The site on this RidA family protein offers a binder a mixed surface: nonpolar side chains on a short helix and a neighbouring strand, a histidine in the loop before the helix, and exposed backbone groups. A binder has to cover the nonpolar parts while supplying hydrogen bonds to the polar groups it shields from water. Every structure and binding outcome described here is computed, not measured.

Target sequence: MNEIVVPAGIAPPAANYALGVVTTEATRWLHTAGVVATRPDGSVPPSIEEQARTVWNNVGAILEAAAMPIASVVNVTTYVVAGVHLAPVMAARDRFMDGHLAASTLVVVPALARPDWLVEISLVAAR

Starting nanobody (VHH) sequence: EVQLVESGGGLVQPGGSLRLSCAASGFTFDSEYDHWVRQAPGKGLEWVSEINTDDGDTKYPDSVKGRFTISRDNAKNTLYLQMNSLRPEDTAVYYCAKLVILPSGRVLGDRGQGTLVTVSS

Residues are numbered sequentially along each chain, not by an antibody scheme. In the starting model, the binder's CDR1 and CDR2 meet the target's loop and helix from V84 to P88, and CDR3 runs along the target strand from L106 to V108. Framework residues touch the helix and a second target loop, A14 to N16.

## Variant 1: Y33P

The Y33P variant of the binder is predicted to lose much of the starting design's affinity. In CDR1, Y33 hydrogen-bonds to the backbone of target V84 and rests against target L86. With proline, no reliable binding arrangement emerges. Proline removes the aromatic ring and hydroxyl and also constrains the backbone, any of which could be responsible.

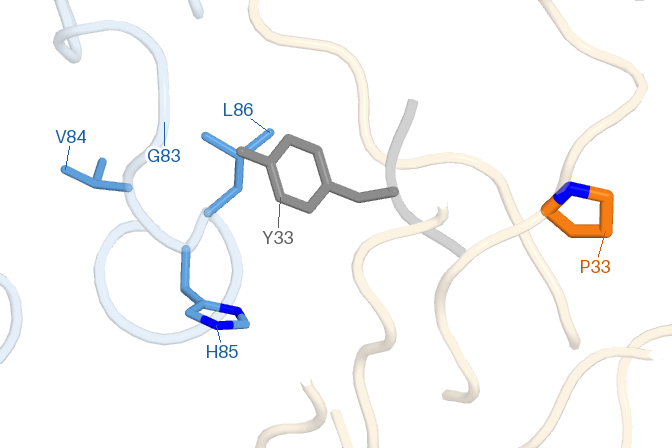
Y33P laid onto the earlier design's pose, with the old side chain gray, the new one orange and target G83, V84, H85 and L86 blue. These views use one predicted model apiece and draw its polar contacts as dashes; the discussion ignores those that don't recur across predictions.

## Variant 2: K59N

K59N on the binder sends predicted binding far below that of the starting design. K59, in CDR2, forms a salt bridge with target E49 and lies against target H85 and P88. The variant cannot be placed with confidence. Asparagine lacks both lysine's charge and its long hydrocarbon stem, so this result alone does not show which matters.

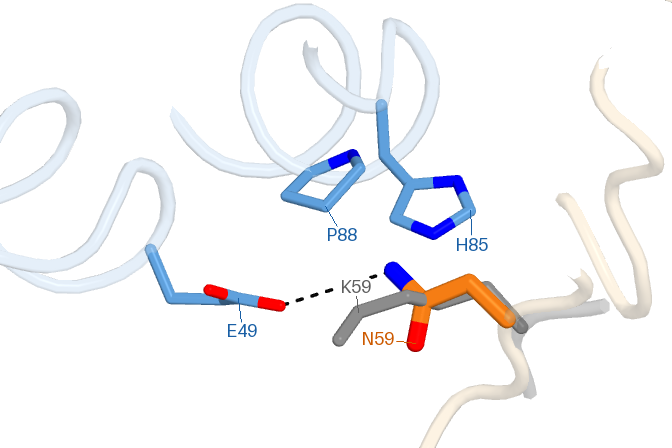
K59N with target E49, H85 and P88.

## Variant 3: H35Y

With H35Y, the nanobody is modelled as a looser binder than the starting design. H35 in CDR1 sits against target A87, whereas tyrosine gives up that contact and only grazes target A14. Binder V107 gains a contact with target V108, but this does not compensate. The larger ring probably fits poorly beside the helix.

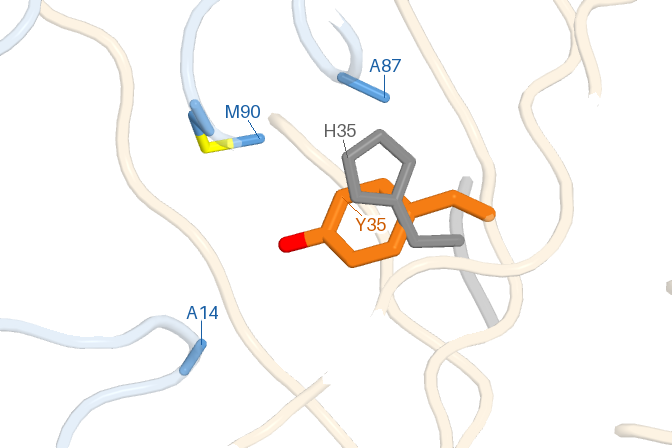
H35Y with target A14, A87 and M90.

## Variant 4: V107I

The computed interface for V107I is far worse than that of the starting design. Binder V107, in CDR3, shares a backbone hydrogen bond with target L106 and nestles against target L86 and L106. Isoleucine adds a single carbon, yet leaves no dependable model of the complex. Space here may be tight enough that extra bulk disturbs the backbone pairing.

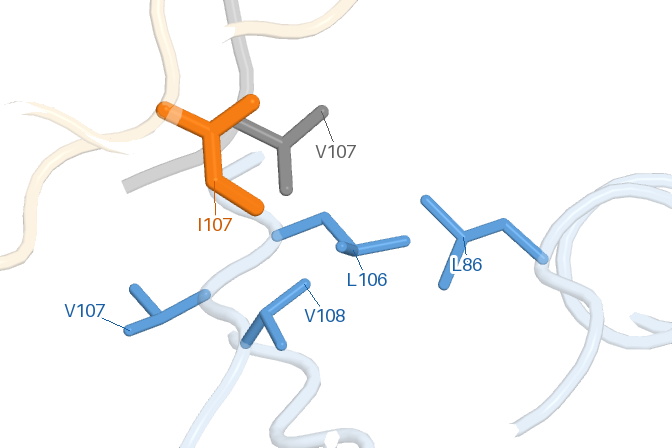
Binder V107I with target L86, L106, V107 and V108.

## Variant 5: L99I

For L99I, predicted binding is weakened relative to the starting design. L99 in CDR3 contacts target M90, while isoleucine only brushes target L86. Binder L45 and V107 pick up contacts with target A14 and V108, respectively, and binder K59 loses target P88. Since both isomers are nonpolar, shape is the likely cause: isoleucine branches closer to the backbone.

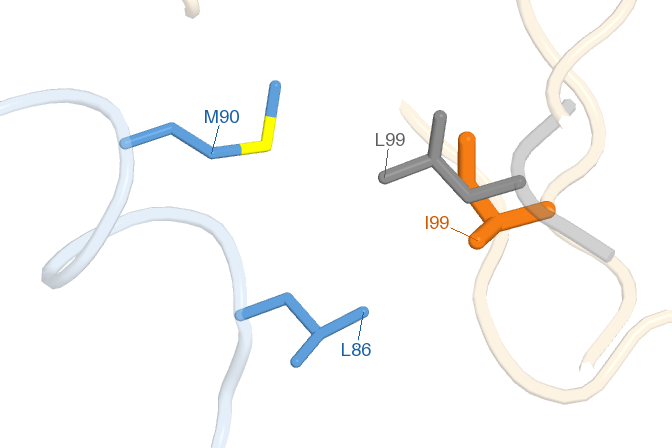
L99I with target L86 and M90.

## Variant 6: V107Y

The V107Y variant is expected to lose a great deal of affinity compared with the starting design. The binder's valine fits against target L86 and L106, but with tyrosine the binding geometry is uncertain. Together with V107I, this suggests that the position has little room for anything larger, whether aliphatic or aromatic.

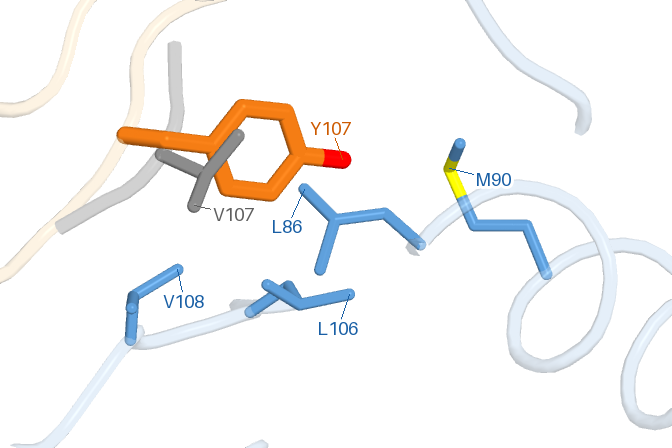
V107Y with target L86, M90, L106 and V108.

## Variant 7: S104M

S104M on the binder brings predicted binding sharply down from the starting level. This CDR3 serine makes only glancing contact with target V107, and the methionine variant has no well-defined placement. The contacts do not explain so large a loss, although an effect on the shape of the loop is possible.

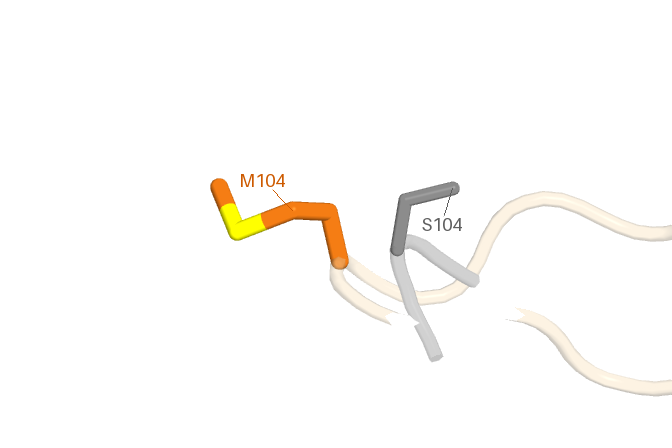
Binder S104M, with no target residue close enough to be drawn.

## Variant 8: E50D

E50D yields a far looser predicted binder than the starting design. E50 in CDR2 hydrogen-bonds to target H85 and to the backbone of target L86 and A87, and lies close against all three. Backbone NH groups at the start of a helix are natural partners for a carboxylate. The variant gives no trustworthy complex, plausibly because aspartate, one carbon shorter, cannot reach them.

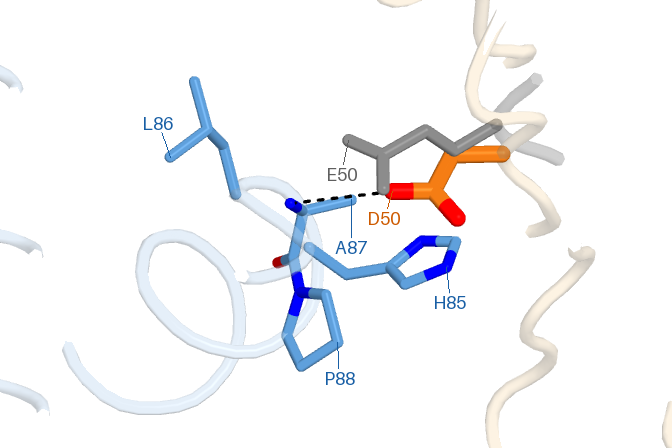
E50D with target H85, L86, A87 and P88.

## Variant 9: L99D

The interface with L99D is computed to be much poorer than the starting one. Binder L99 offers target M90 a nonpolar partner, and with aspartate the model settles on no clear arrangement. Burying a charge there would be costly, which may explain why this substitution fares worse than the change of shape in L99I.

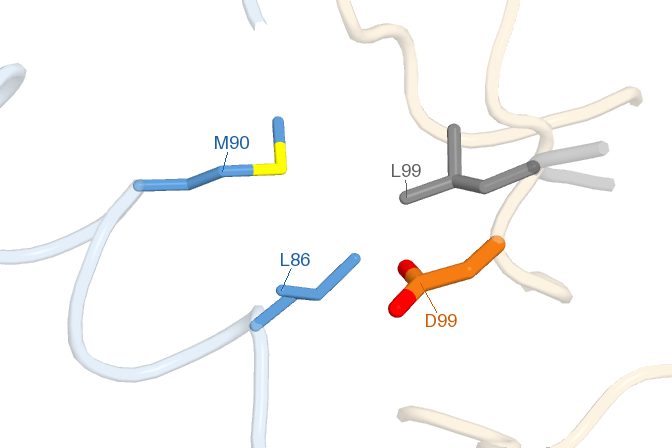
L99D with target L86 and M90.

## Variant 10: I101F

For I101F, the prediction is greatly weakened binding relative to the starting design. I101 in CDR3 leans on target V108, and the phenylalanine variant cannot be positioned reliably. Nonpolar character alone appears insufficient, perhaps because a broad, rigid ring does not fit where isoleucine does.

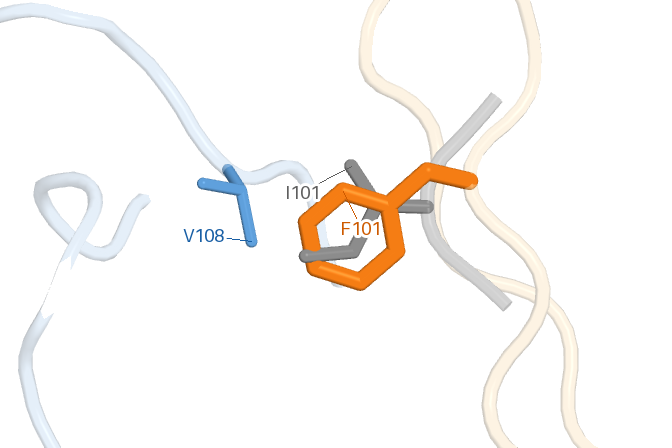
I101F with target V108.

## Variant 11: G105T

The G105T variant suffers a large predicted loss of affinity against the starting design. Binder G105, in CDR3, pairs its backbone with that of target V108 through a hydrogen bond. Threonine leaves the complex poorly defined. Its side chain may crowd the strand or disfavor a backbone conformation that glycine adopts easily.

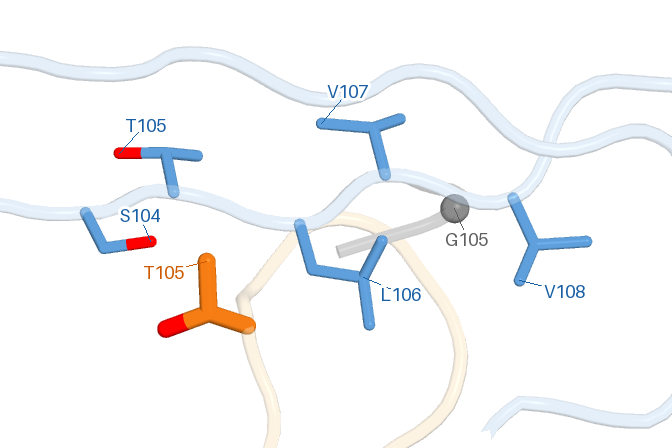
Binder G105T laid onto the earlier design's pose, with target S104, T105, L106, V107 and V108.

## Variant 12: G105V

G105V on the binder puts modelled binding far below that of the starting design, which is still the best design so far. No convincing arrangement replaces the one in which glycine bonds to target V108. Polar threonine and nonpolar valine fare alike, which points to their shared branched bulk, or the loss of glycine's flexibility, as the likely cause.

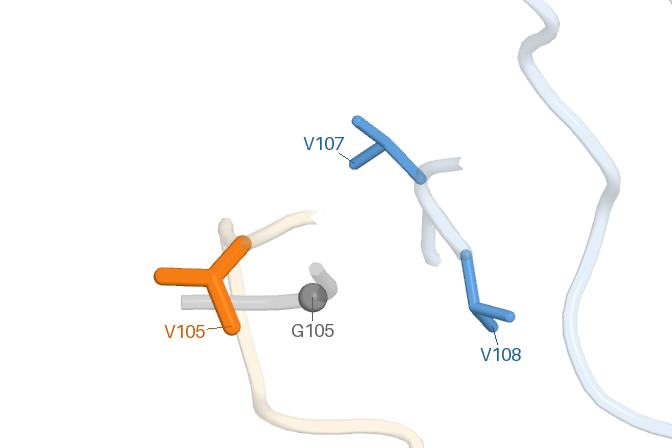
G105V laid onto the earlier design's pose, with target V107 and V108.

## Variant 13: K59L

With K59L, the nanobody is predicted to bind more tightly than the starting design. Leucine gives up the salt bridge to target E49 but keeps the contacts with target H85 and P88. Asparagine also removes the charge and fares far worse, so nonpolar contact with these two rings appears to be what the position needs. K59L is carried forward.

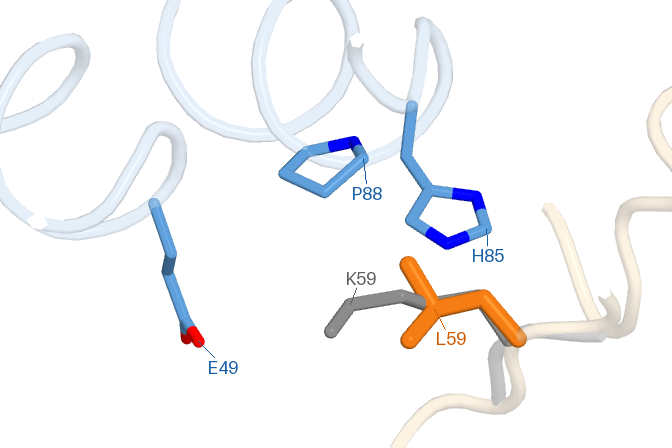
K59L with target E49, H85 and P88.

## Variant 14: Y33L

The computed interface for Y33L is far worse than that of the best design so far, which carries K59L. Leucine touches target H85 and L86 but loses tyrosine's hydrogen bond to the backbone of target V84. Binder E32 gains a hydrogen bond to the backbone of target G83, and binder E50 and L99 gain contact with target L86. Meanwhile, binder H35, D57 and I101 lose their packing against target A87, H85 and V108, respectively. As with Y33P, the result suggests that tyrosine's ring and hydroxyl help seat the binder, and Y33 stays.

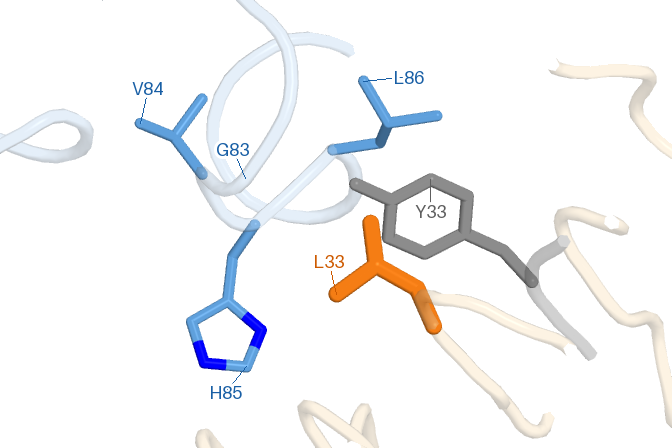
Y33L with target G83, V84, H85 and L86.

## Variant 15: D110L

For D110L, predicted binding is improved relative to the K59L design. In CDR3, both aspartate and leucine only skim target A14, and the one other listed change is that binder D57 no longer packs against target H85. These contacts do not account for the gain, though removing a charge near a nonpolar loop might help. D110L is carried forward.

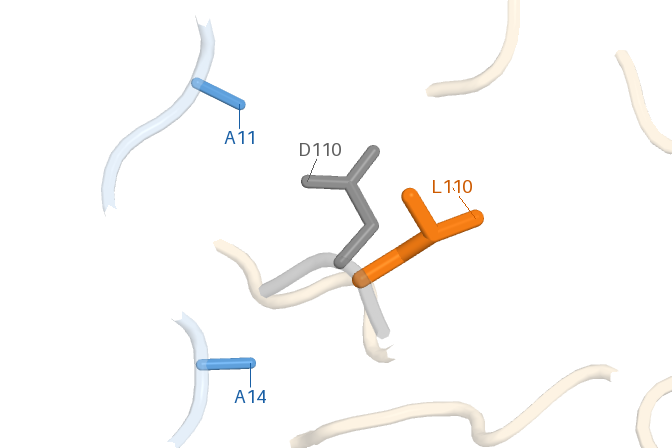
D110L with target A11 and A14.

## The final design and what the target favors

The best design overall combines K59L and D110L. Its predicted binding is far better than that of the starting design, and its interface is modelled with moderate confidence.

Final sequence: EVQLVESGGGLVQPGGSLRLSCAASGFTFDSEYDHWVRQAPGKGLEWVSEINTDDGDTLYPDSVKGRFTISRDNAKNTLYLQMNSLRPEDTAVYYCAKLVILPSGRVLGLRGQGTLVTVSS

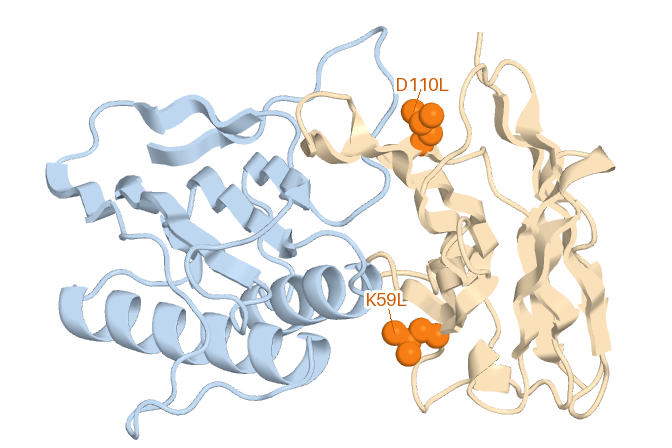
The whole final complex, with the target pale blue, the binder pale orange and the side chains from K59L and D110L as orange spheres.

Where the target's loop enters the helix, the predictions favor polar groups with enough reach: binder Y33 for the backbone of target V84, and binder E50 for target H85 and the backbone of L86 and A87. Beside them, they prefer histidine to tyrosine at binder position 35, and leucine at 59 to cover target H85 and P88. Binder L45, W47, D57 and R111 also make contact, but no substitution tests them.

Along the target strand, the predictions favor backbone pairing through binder G105 and V107, with V107 and I101 supplying closely fitted aliphatic contacts. They also prefer leucine at binder positions 99 and 110 and serine at 104, although none makes a substantial contact in the final model. The changes they disfavor are added bulk at binder positions 35, 101, 104, 105 and 107, loss of the tyrosine at 33, a shorter acid at 50, a short polar side chain at 59, and a negative charge or early branching at 99.